# A nanobody against ribosomal protein bS6

A glutamate stands on one of the target's β-strands, a charged side chain on a face it shares with tryptophan, isoleucine and methionine. The target is bS6 from Lactobacillus, a protein of the small ribosomal subunit, and the binder is a nanobody. Nothing here is measured: the structures are predictions, and every verdict on binding is computed from their interfaces.

Target sequence: MTTKYEVTYIIKPDIDDEAKKAVVDKYDKLIADNGATMVESKDWGKRRFAYEINKYREGTYHIMTFTAEDANAVDEFGRLSRIDNQVLRSMTVKLDK

Starting nanobody: QVQLQESGGGLVQAGGSLRLSCAASGTAIDILYGGWYRQAPGKERELVAGITLSGNTKYADSVKGRFTISRDNAKNTVYLQMNSLKPEDTAVYYCAVYGFDASDPSGFTLYWGQGTQVTVSS

Residues are numbered sequentially along each chain, not by an antibody scheme. Each round makes one or more swaps in the template, the best design so far, and is judged against it. All swaps are in the binder.

## CDR2 and the strands around the target's E6

Q: Does L53D reduce the binder's predicted affinity for the target?

A: Yes, it reduces it sharply. In the template, L53 of CDR2 rests against the target's W44, Y61 and I63. With aspartate there, the model finds no reliable way to dock the binder. A carboxylate probably pays heavily to shed its water beside these greasy side chains, and the target's acidic E6 is nearby. The starting design remains the template.

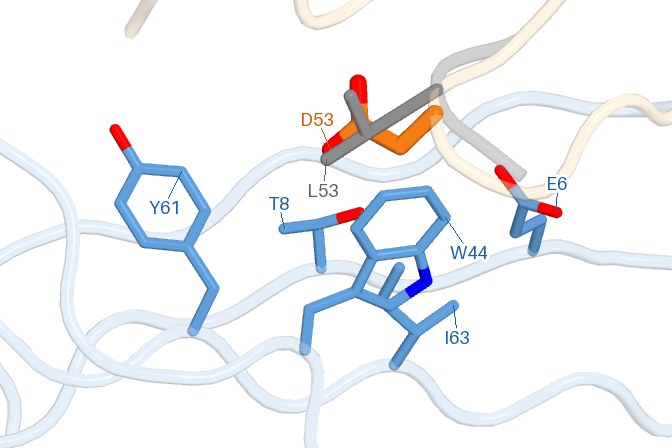
L53D near the target's E6, W44, Y61 and I63, with the old side chain in gray, the new one in orange and target residues in blue. Here and below, any dashes link polar atoms that lie close in one sampled model; the description keeps to bonds found in a majority of the models.

Q: Is L53A/S54V likely to be harmful to predicted binding?

A: Yes, likely harmful, and the placement of the binder is again uncertain. Alanine has little of leucine's reach toward the target's W44, Y61 and I63. Binder S54 touches the target's I63 and hydrogen-bonds to E6 through both backbone and side chain, whereas valine has no hydroxyl and may crowd the spot. Either swap could be responsible, and neither is kept.

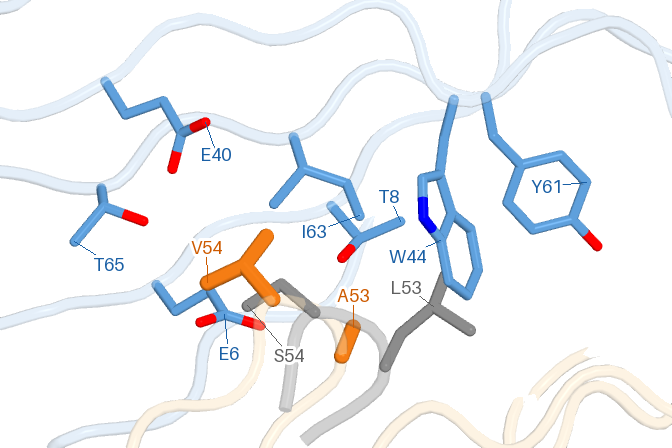
L53A/S54V with the target's E6, W44, Y61 and I63.

Q: In the predictions, is L53N/N56D/Y98D a gain or a loss for binding?

A: Seemingly a large loss, with no trustworthy complex to inspect. Binder N56 hydrogen-bonds to the target's E6 and lies against L95, so aspartate would set one acid beside another. The other swaps put polar groups where L53 meets the target's W44 patch and where Y98, in CDR3, covers the target's M91. All three are plausible culprits, and the template stands.

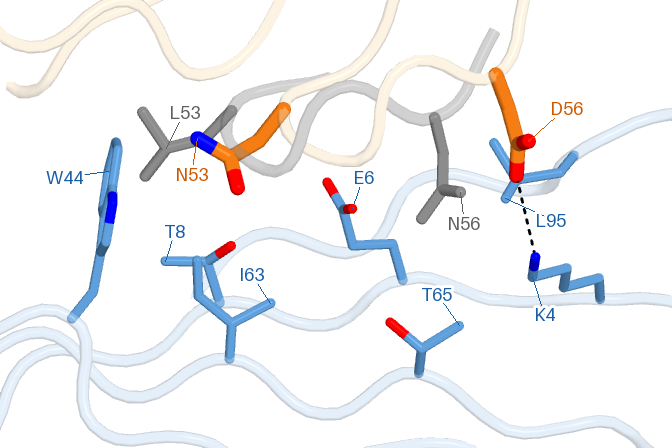
L53N and N56D with the target's E6, W44, I63 and L95.

Q: Is predicted binding preserved, improved or reduced following T52D/Y98L/D101E?

A: Greatly reduced, and no dependable docking emerges. Binder T52 hydrogen-bonds to the target's E6 and nestles against both E6 and V93. Aspartate would probably repel that partner. Y98L also removes an aromatic ring from the target's M91, while D101E changes a residue that only grazes the target's Y51. Their shares cannot be separated, and all are dropped.

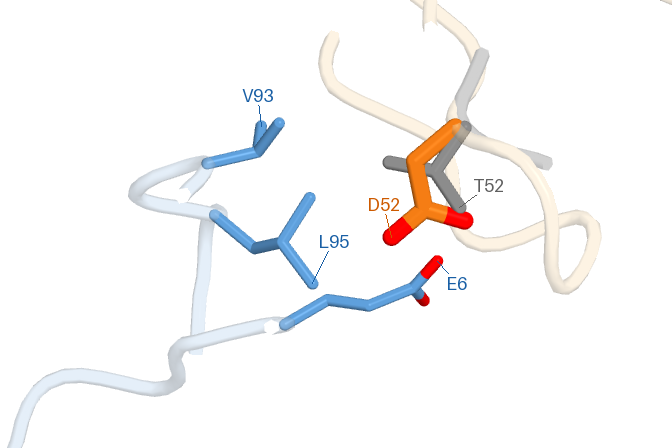
T52D, with the variant laid onto the earlier design's pose, beside the target's E6, V93 and L95.

Q: Does L53R/Y59K/F100V lower the modelled affinity?

A: Yes, it lowers it, and the binder shifts position. R53 still touches the target's W44 and I63, but leaves Y61 and brings positive charge close to R47. Binder F100 in CDR3 spans the target's I10, F49, I53, Y61 and R89, of which valine keeps only Y61. K59 retains the backbone hydrogen bond to the target's D96. Repulsion and thinner packing may outweigh a new backbone bond between binder A102 and target A50. The template is unchanged.

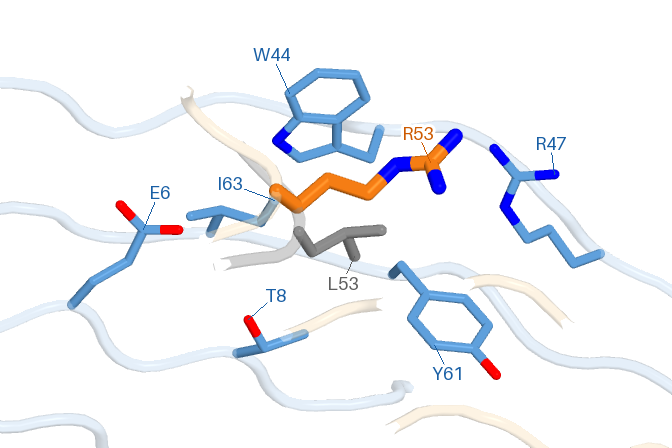
L53R with the target's W44, R47, Y61 and I63.

## CDR3 and the strand bearing the target's M91

Q: Is F108Y/L110Q expected to harm binding?

A: No, it is likely beneficial. F108 lies along the target's R89, S90 and M91, while Y108 keeps only M91. Meanwhile binder F100 gives up the target's F49 and picks up S90 and M91, so the rings may share this strand more comfortably. Position 110 makes no lasting contact as leucine or glutamine. The contacts do not clearly explain the gain or assign it to one swap. Both enter the template.

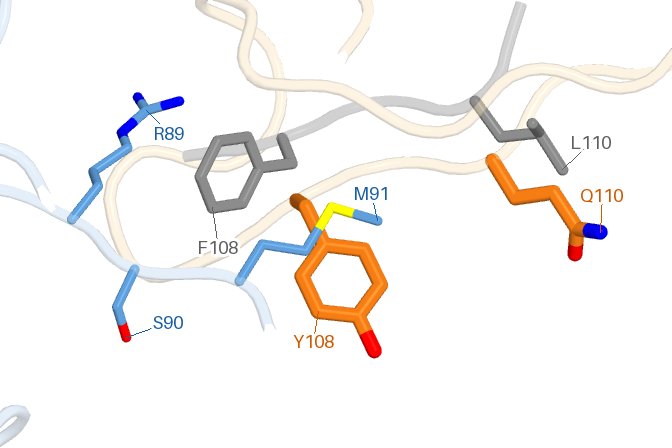
F108Y/L110Q with the target's R89, S90 and M91.

## The target's C-terminal tail

Q: Does K58E come out as a gain or a loss for predicted binding?

A: Seemingly a large gain. K58, in CDR2, hydrogen-bonds to the backbone of the target's K94. E58 instead lies along L95 and K97 and hydrogen-bonds to the backbone of D96 and K97. Binder N56 also trades a hydrogen bond with the target's K4 for one with T65. Glutamate probably suits this tail because it can accept bonds from backbone NH groups, and it removes a positive charge near the target's lysines. The swap is made alone, so the credit is its own, and it joins the template.

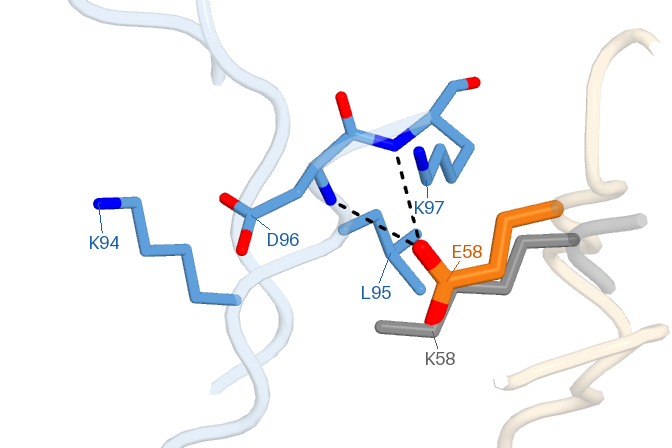
K58E with the target's K94, L95, D96 and K97.

## CDR1 and CDR2 around the target's W44

Q: Is modelled binding preserved, improved or reduced after T52W/L53W?

A: Reduced by a wide margin, with no convincing bound arrangement. In the current template, T52 hydrogen-bonds to the target's E6 and fits against V93 and L95. L53 touches the target's W44 and I63 and offers its backbone to E6. Two tryptophans are probably too bulky here, and the threonine hydroxyl is lost as well. Neither is kept.

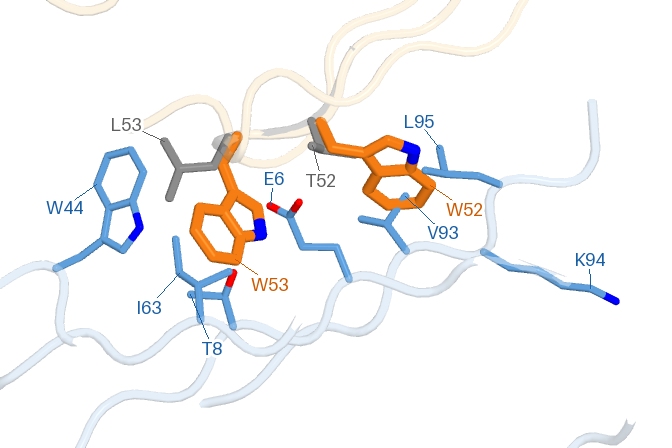
T52W/L53W, with the variant laid onto the earlier design's pose, among the target's E6, W44, I63, V93 and L95.

Q: Does D30H/D101W/Y108F reduce the computed affinity?

A: Yes, it reduces it. D30, in CDR1, forms a salt bridge with the target's R47 and a hydrogen bond with Y61. Histidine keeps the hydrogen bond and touches W44, but loses the bridge. W101 loses the backbone bond that D101 makes to the target's R89 and finds no steady replacement. F108 meets the target's M91 just as tyrosine does, and binder N56 slips off the target's L95. No single cause is isolated, and the template stays.

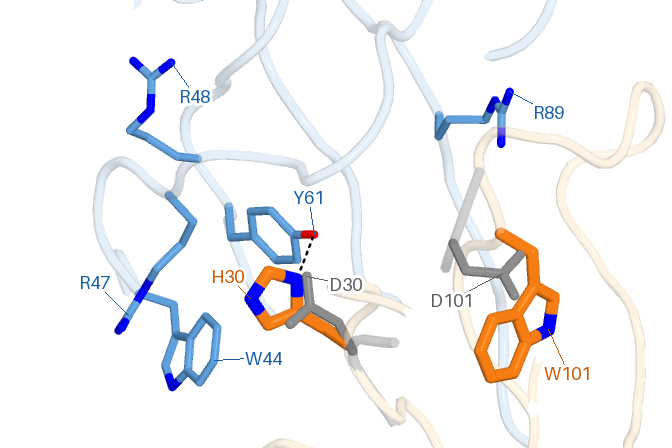
D30H and D101W with the target's W44, R47, Y61 and R89.

Q: Is D30P/S54G/D101S likely to hurt binding in the model?

A: No, it is likely beneficial. P30 gives up both the salt bridge to the target's R47 and the hydrogen bond to Y61, and sets its ring against W44 and Y61. G54 loses serine's side-chain bond to the target's E6 and its contact with I63, but keeps the backbone bond to E6. S101 preserves the backbone bond to the target's R89.

The bridge is thus dispensable in this combination, so its loss need not explain the previous round. Proline may steady CDR1 and glycine may ease the CDR2 turn, though neither is tested alone. All three swaps pass into the template.

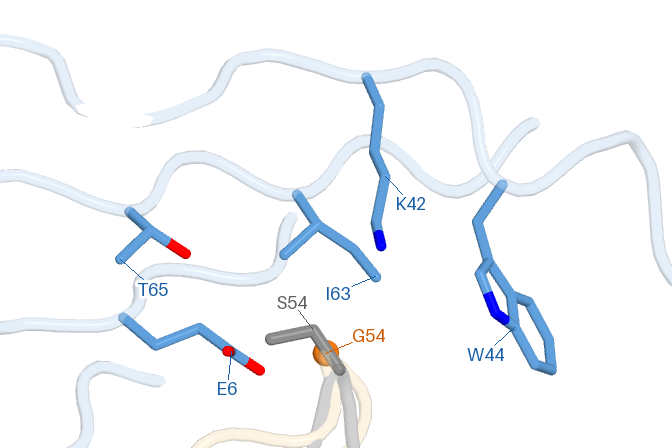
S54G with the target's E6, W44, I63 and T65.

## Across the sheet, from the target's Y51 to its L95

Q: Would you call N56Y/E58D/F100I a predicted gain or loss?

A: Seemingly a heavy loss. Y56 merely brushes the target's K4, abandoning asparagine's hydrogen bonds to E6 and T65 and its contact with L95. The shorter D58 forms a salt bridge with the target's K97 but loses glutamate's packing and backbone bonds along the tail. F100 by now touches the target's T8, I10, Y61, R89, S90 and M91, and isoleucine holds only R89. The new salt bridge apparently cannot repay these combined losses, and the swaps are discarded.

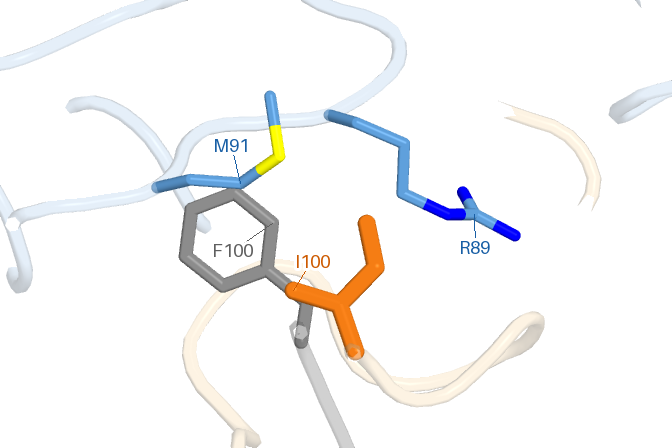
F100I, with the old binder laid onto the new pose, beside the target's R89 and M91.

Q: Following T27I/L32S/G107N, is predicted binding preserved, improved or reduced?

A: Reduced. In CDR1, T27 rests on the target's Y51, whereas isoleucine only skims A50 and Y51. S32 still meets the target's M91, with less nonpolar surface than leucine offers. In CDR3, N107 loses glycine's backbone bond to the target's R89. Binder A28 and I29 gain contacts along the target's F49 to Y51, but binder P30, Y98 and F100 lose the target's W44, M91 and T8, respectively. This looks like a poor trade of central contacts for peripheral ones, and the template is retained.

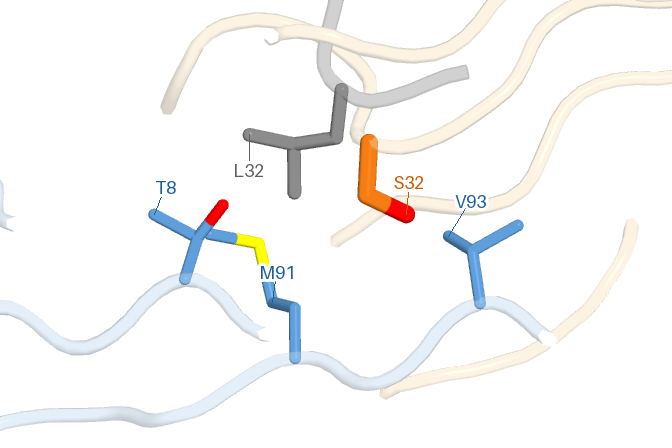
L32S with the target's T8, M91 and V93.

Q: Does G54H/F100I weaken the binder's predicted affinity?

A: Yes, severely, and the complex cannot be modelled with confidence. Histidine adds bulk where G54 brings its backbone up to the target's E6. Isoleucine, branched near the backbone, probably cannot mimic the flat F100 ring between the target's I10, Y61 and M91. Either may contribute, and neither is carried forward.

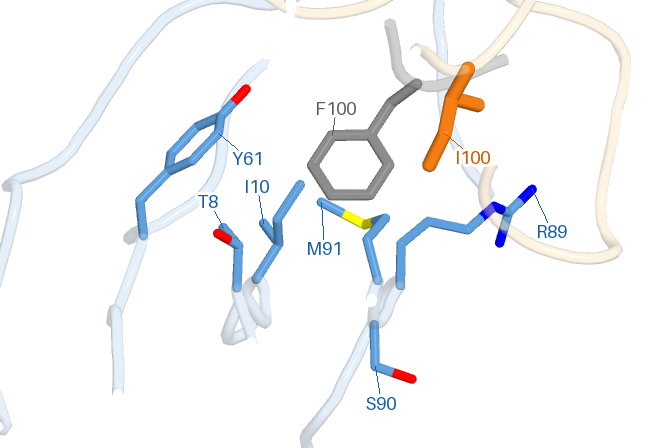
F100I with the target's T8, I10, Y61, R89, S90 and M91.

Q: Is T27A expected to be harmful to binding?

A: Yes, likely harmful. Threonine and alanine both sit against the target's Y51, so the contacts do not explain the drop. Threonine may cover the ring more fully or help shape CDR1. As this swap is made alone, the cost belongs to position 27, and T27 stays.

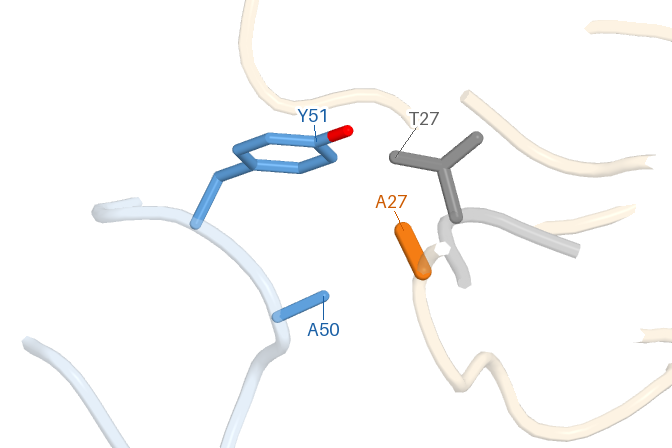
T27A, with the old binder laid onto the new pose, beside the target's A50 and Y51.

Q: Is the T27S/T52S/G55Y variant a gain or a loss for computed binding?

A: Seemingly a large loss. S27 still touches the target's Y51, and position 55 hardly meets the target's E6 as either glycine or tyrosine. S52 keeps the hydrogen bond to E6 but loses threonine's snug fit against the target's E6, V93 and L95. Binder E58 also lets go of the target's K97. The missing methyl group at 52 may matter, though tyrosine could equally strain the turn. The template does not change.

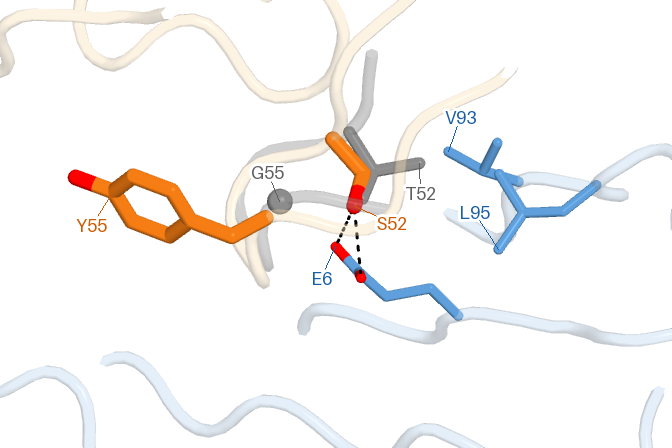
T52S and G55Y with the target's E6, V93 and L95.

Q: Is binding predicted to be preserved, improved or reduced following Y33F/F100L/S106A?

A: Strongly reduced. Y33, in CDR1, leans on the target's V93, and phenylalanine makes no stable contact. L100 keeps the target's I10 and R89 and reaches F49, I53 and the Y51 backbone, but leaves T8, Y61, S90 and M91. A106 loses serine's faint touch on the target's S90. Farther off, binder T52 and E58 both part from the target's L95, and E58 loses its bond to D96. The binder seems to loosen along this whole strand, with no one swap singled out. None is adopted.

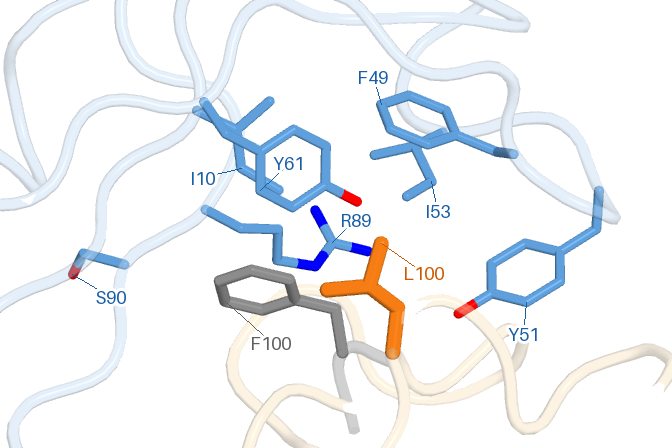
F100L with the target's I10, F49, Y51, I53, Y61 and R89.

## The whole interface

The best design is the template from round 10, carrying D30P/S54G/K58E/D101S/F108Y/L110Q. Its predicted binding is far better than that of the start, and its interface is modelled with confidence.

Final nanobody: QVQLQESGGGLVQAGGSLRLSCAASGTAIPILYGGWYRQAPGKERELVAGITLGGNTEYADSVKGRFTISRDNAKNTVYLQMNSLKPEDTAVYYCAVYGFSASDPSGYTQYWGQGTQVTVSS

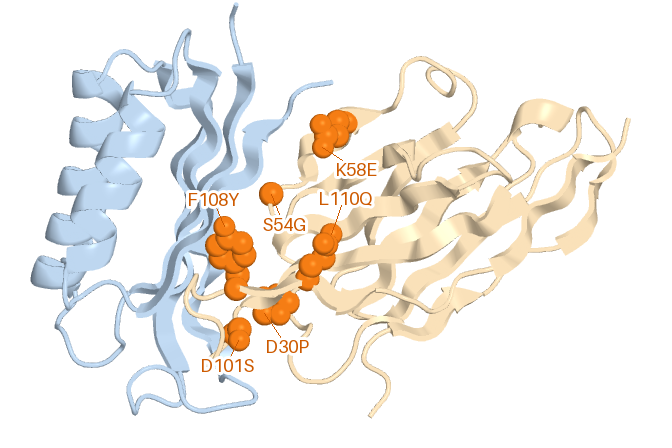
The final complex, with the target in pale blue, the binder in pale orange and the side chains that differ from the start as orange spheres.

Around the target's E6, the predictions favor a compact, uncharged CDR2 that supplies hydrogen bonds: threonine at 52, a small residue such as glycine at 54, and asparagine at 56. They favor leucine at 53 against the target's W44 and I63, and accept proline at 30 against W44 and Y61. The clearest single gain is glutamate at 58, long enough to lie along the target's tail and bond to its backbone.

Over the target's M91 and V93, the favored binder has nonpolar and aromatic cover from L32, Y33, Y98 and Y108, with F100 stretching across to the target's I10 and Y61. Small residues at binder positions 101, 102 and 107 bond through their backbones to the target's R89, and binder T27 rests on the target's Y51.

The predictions disfavor acids or bulky rings next to the target's E6, charge at binder position 53, aliphatic substitutes for F100, and trimming T27 or T52. Only L53D, K58E and T27A are tested alone, so the other preferences are inferred from swaps made together.